# Nanobody side chains at the surface of ribosomal protein uL22

The target is bacterial uL22, a protein of the large ribosomal subunit. Its binding site is a mostly helical surface with an adjoining loop, where hydrophobic and charged side chains lie close together.

Target sequence: MAARAIARFVRLGPRKVGRVLDLIRGKGILEAYQILKFTRRRATKAVENVLKSAVANTRTPGDEPNLYIAETYVGGGPVLKRMRPRAMGRAAIYKRKTCHIYIVVESRKVSARR

Starting nanobody sequence: EVQLVESGGGVVQPGGSLRLSCAASGFTGSILLEYWYRQAAGIERELIASINSYGRTRYVDSVKGRFTISRDNSENTMYLQMNSLRAEDTGLYYCAALVRDRSTGPFDEYWGQGTLVTVSS

All structures and binding outcomes here come from computation, and none has been measured. Each design makes one edit to the parent, meaning the best design so far. Residues are numbered sequentially along each chain rather than by an antibody scheme, and those of uL22 are marked "target".

## CDR1 and CDR3 against the helices

What does L32P do in CDR1?

Prediction: This design underperforms the parent in silico. L32 rests against target L30 and E64, whereas the proline variant cannot be placed reliably on the target. Lost packing or a distorted loop could be responsible, and leucine stays.

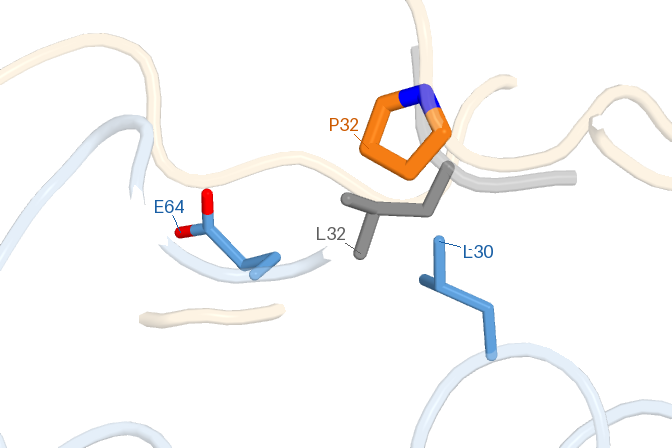
L32P near target L30 and E64, with the old side chain in gray, the new one in orange and target residues in blue. Throughout, dashed lines are the polar contacts of just the one model drawn; a bond that most other predictions lack is treated as absent in the text.

How does F107I fare in CDR3?

Prediction: It is predicted to bind better, and it becomes the parent. Phenylalanine lies against target Y33, K52 and V55, while isoleucine keeps only target K52 and V55. A smaller, branched side chain may fit this helical surface more comfortably than an aromatic ring.

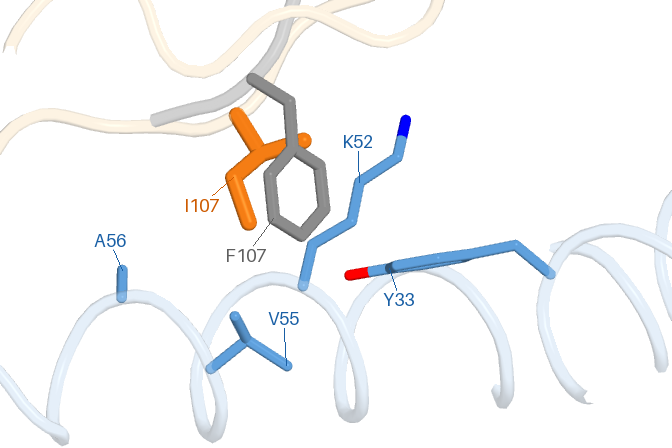
F107I with target Y33, K52, V55 and A56.

What follows from L33P in CDR1?

Prediction: The edit is predicted to be harmless, but the parent keeps leucine. Both residues meet target Y33 and Q34, and proline also reaches target L30. Elsewhere, binder R56 gains packing against target E31. Proline's nonpolar ring appears able to stand in for leucine here, unlike at the preceding position.

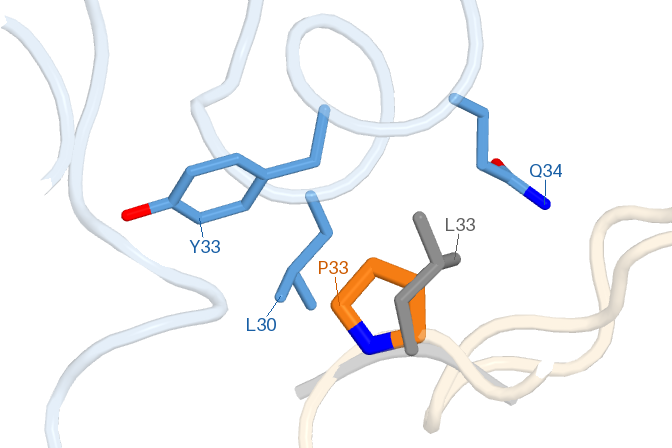
L33P with target L30, Y33 and Q34.

How does R100L in CDR3 affect the design?

Prediction: It is predicted to weaken binding and is set aside. Arginine packs against target V55 and A56, hydrogen-bonds to their backbone and forms a salt bridge with target E64. Leucine merely leans on target E64. Losing the polar interactions probably outweighs the packing that binder R56 gains with target E31.

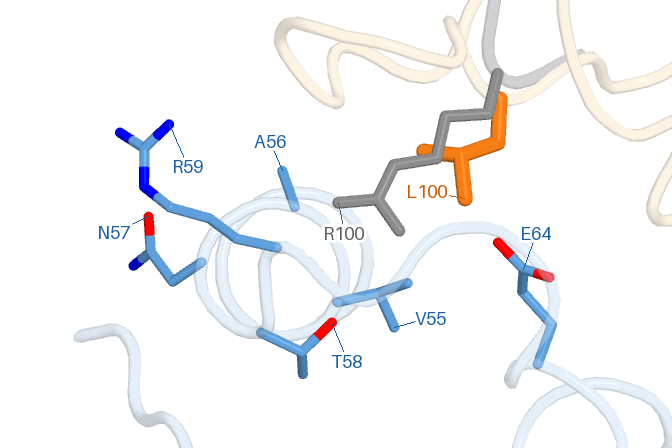
R100L with target V55, A56, T58 and E64 among the surrounding residues.

## CDR2 beside target L30 and P65

Does S53T in CDR2 make a difference?

Prediction: Predicted binding is about the same, so serine remains. Serine only grazes target L30, and threonine brushes target L30 and P65. The added methyl group seems too peripheral to bury much surface.

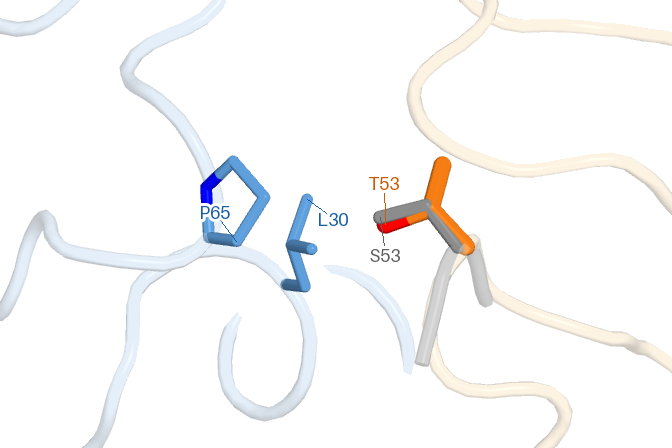
S53T with target L30 and P65.

What happens next door with Y54T?

Prediction: This design outperforms the parent in silico and replaces it. Tyrosine packs against target L30 and P65 and hydrogen-bonds to the backbone of the latter, while threonine makes just a glancing contact with target L30. The contacts do not explain the gain, though accommodating the bulky ring may carry a cost.

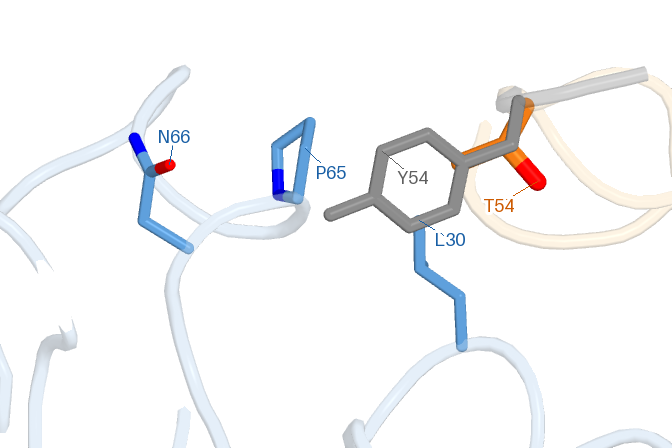
Y54T with target L30, P65 and N66.

## The three CDRs around the helical face

What is the effect of I107V in CDR3?

Prediction: The design is expected to bind much like the parent, which keeps isoleucine. Valine, one carbon shorter, holds on to target K52 but loses target V55. Meanwhile, target E31 gains packing from binder R56 and a salt bridge from binder R58. Either branched aliphatic residue seems acceptable, although those other contacts may mask a small loss.

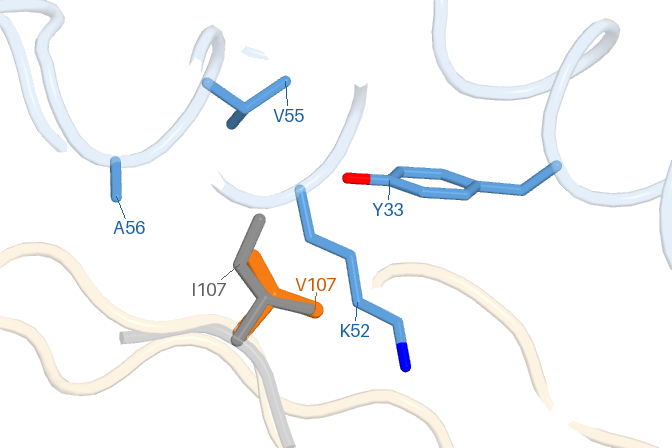
I107V with target Y33, K52, V55 and A56.

How does the design respond to Y35P in CDR1?

Prediction: It performs on a par with the parent in silico and is not carried forward. Tyrosine packs against target K37 and hydrogen-bonds to it, whereas proline has no lasting contact with the target. Binder R100 trades a hydrogen bond to the backbone of target A56 for one to that of target T60 and gains packing against target E64, while binder N52 loses target L30. The tyrosine's contacts appear dispensable in this setting.

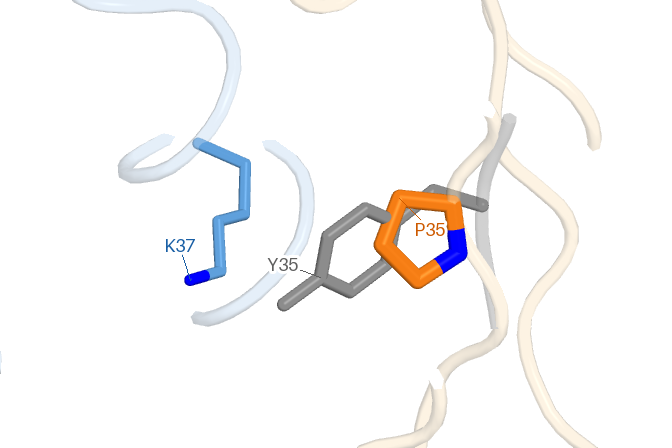
Y35P with target K37.

What does I51D do in CDR2?

Prediction: It is predicted to be harmless, with no gain to carry forward. Both isoleucine and aspartate scarcely reach target Q34, which may explain why a new charge matters so little. This does not show whether the nanobody would fold equally well.

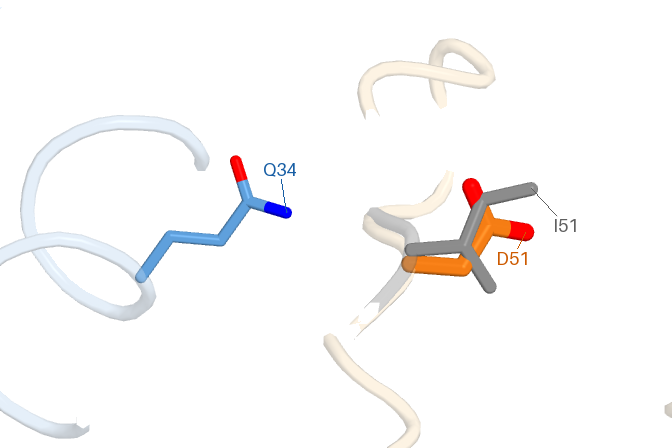
I51D with target Q34.

How does R100V fare in CDR3?

Prediction: This design is expected to be a weaker binder, so arginine stays. In this parent, arginine hydrogen-bonds to target T58 and the backbone of target V55 and A56, packs against target V55 and P61, and pairs with the charge of target E64. Valine only skims target E64, and new packing of binder I107 against target Y33 does not make up the difference. Like leucine, valine lacks a charge and side-chain hydrogen-bond donors, the likely reason both fall short.

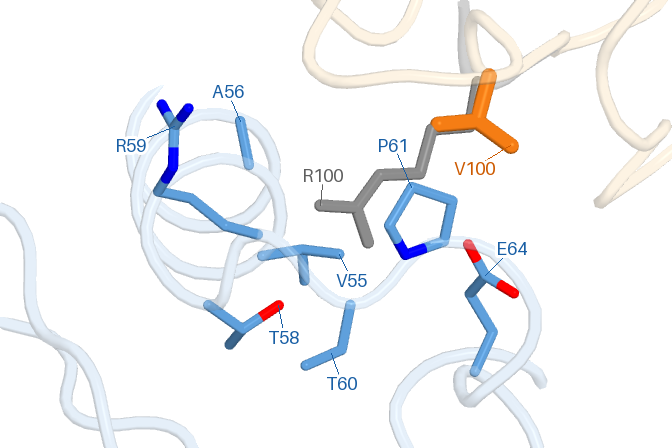
R100V with target V55, A56, T58, P61 and E64 among the surrounding residues.

What follows from P106K in CDR3?

Prediction: The edit is predicted to be helpful and joins the parent. Lysine, like proline, has only marginal contact with target A56, and the differences lie elsewhere. Binder R56, R100 and I107 gain packing against target E31, E64 and Y33, respectively, while binder R100 loses its hydrogen bond to the backbone of target A56. Removing proline's constraint may let the loop settle better, though the added charge could also contribute.

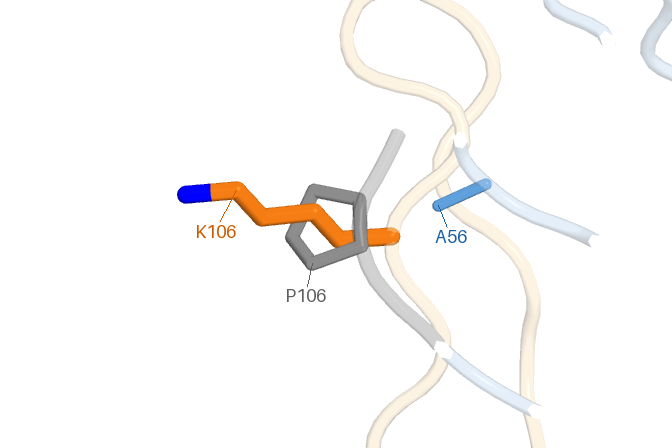
P106K with target A56.

## CDR2 around target Q34

Does R58K in CDR2 make a difference?

Prediction: Computed binding is essentially unchanged, and arginine is retained. Arginine lies across target Q34, I35 and F38, while lysine covers target Q34 and F38. Its similarly long, positive side chain seems to preserve enough of the packing.

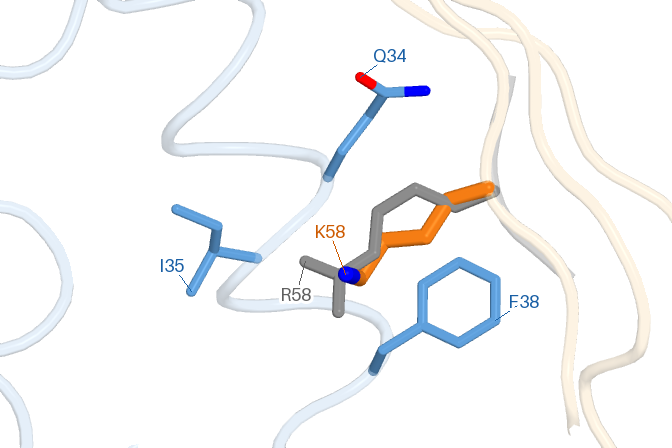
R58K with target Q34, I35 and F38.

What is the effect of R56Y in CDR2?

Prediction: The design matches the parent in silico and does not replace it. Tyrosine gives up arginine's packing and salt bridge with target E31, but the hydrogen bond from the binder's backbone to target Q34 survives. The salt bridge may be worth little, as is common for charge pairs exposed to water.

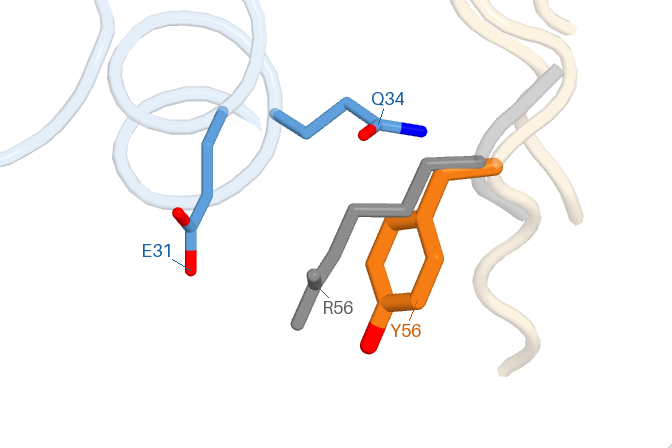
R56Y with target E31 and Q34.

## CDR3 opposite target K37

How does E109Q in CDR3 affect the design?

Prediction: It is predicted to bind far worse, and glutamate stays. E109 forms a salt bridge with target K37, whereas the glutamine variant yields no trustworthy bound arrangement. Glutamine is nearly the same size but neutral, which suggests that the negative charge is what matters.

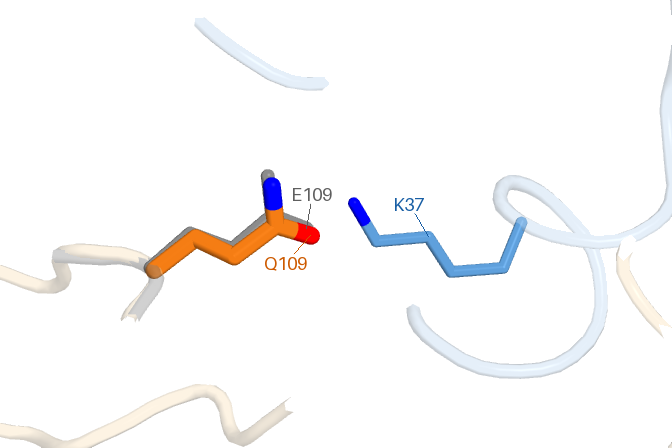
E109Q with target K37, the variant overlaid on the parent's pose.

## CDR2 and CDR3 at the margins of the site

What happens with T54Y in CDR2?

Prediction: Restoring tyrosine is predicted to be harmful, so threonine remains. Threonine lightly touches target L30 and P65, while tyrosine packs against both and regains its hydrogen bond to the backbone of target P65. Binder R56, however, loses packing against target E31. Both directions of this swap favor threonine, perhaps because the ring disturbs the fit nearby.

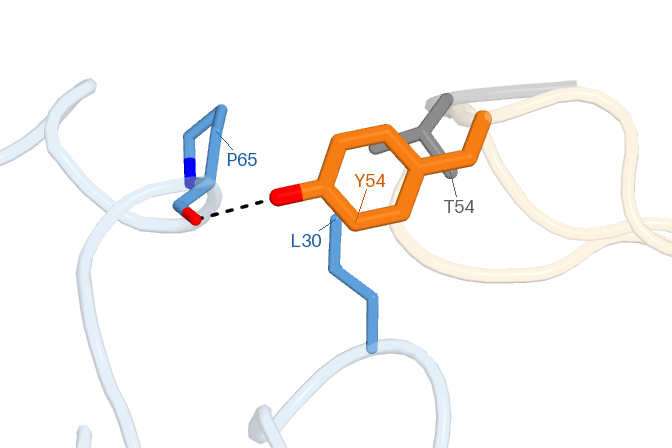
T54Y with target L30 and P65.

What does R102I do in CDR3?

Prediction: Little change in binding is expected, and the parent stands. Arginine and isoleucine each just brush target P61, so neither a charge nor a hydrophobic surface seems to have much to act on.

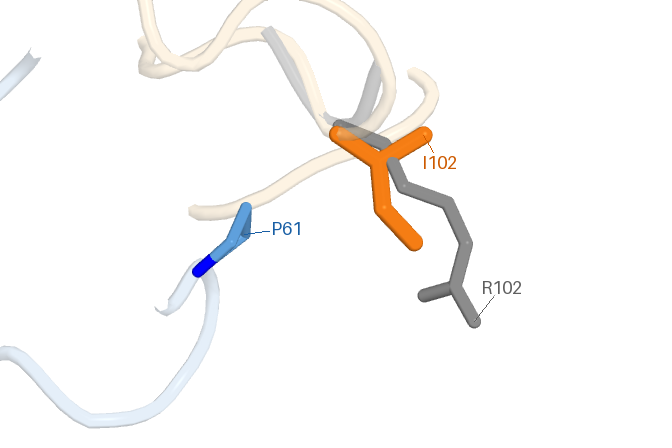
R102I with target P61.

How does D108E fare in CDR3?

Prediction: The edit is predicted to be neutral and is not kept. Neither acidic residue holds a stable contact with the target. Lengthening the side chain preserves its charge and apparently brings no partner within reach.

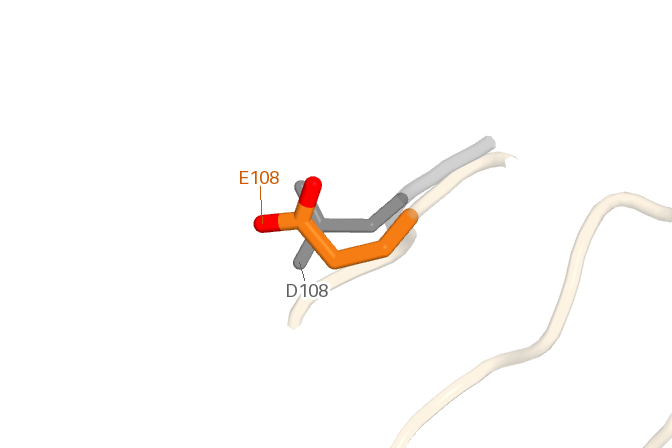
D108E, with no target residue near enough to draw.

What follows from R56G in CDR2?

Prediction: This design is predicted to bind about as well as the parent, which keeps arginine. Glycine loses the packing and salt bridge with target E31 but retains the backbone hydrogen bond to target Q34. Together with R56Y, this suggests that the side chain contributes little here.

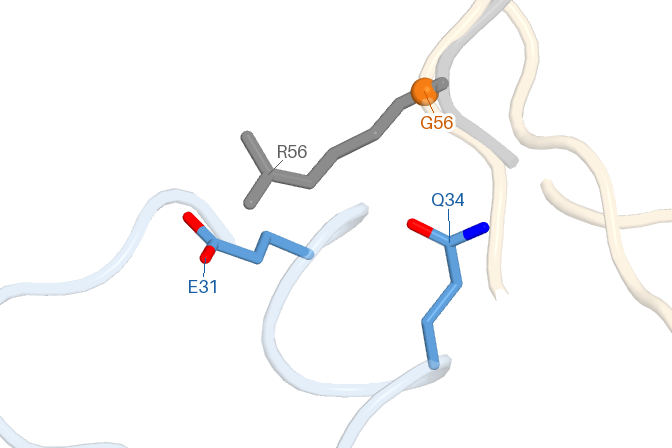
R56G with target E31 and Q34.

## The whole interface

The best design carries F107I, Y54T and P106K. It is predicted to bind far better than the start, and its modelled interface is moderately confident.

Best design sequence: EVQLVESGGGVVQPGGSLRLSCAASGFTGSILLEYWYRQAAGIERELIASINSTGRTRYVDSVKGRFTISRDNSENTMYLQMNSLRAEDTGLYYCAALVRDRSTGKIDEYWGQGTLVTVSS

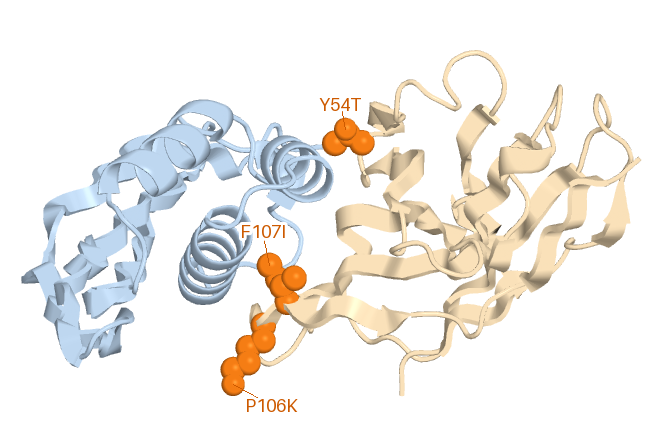
The whole complex, with the target in pale blue, the binder in pale orange and the side chains from F107I, Y54T and P106K as orange spheres.

## What this target wants from a binder

The predictions favor charged anchors in CDR3: glutamate at binder position 109 opposite target K37, and arginine at 100 to reach target E64 and the nearby backbone. They also favor leucine over proline at binder position 32, a branched aliphatic residue at 107, threonine over tyrosine at 54 and lysine over proline at 106. Binder L47, S50, N52, V60 and L98 contact the helix bearing target Q34, K37 and F38, but no edit tests their importance.

Binder positions 33, 35, 51, 53, 56, 58, 102 and 108 tolerate the single edits tried, even where a salt bridge or hydrogen bond disappears. For predicted binding, the things to avoid are aromatic rings at 54 and 107, proline at 32 and 106, aliphatic replacements at 100 and, above all, loss of the negative charge at 109.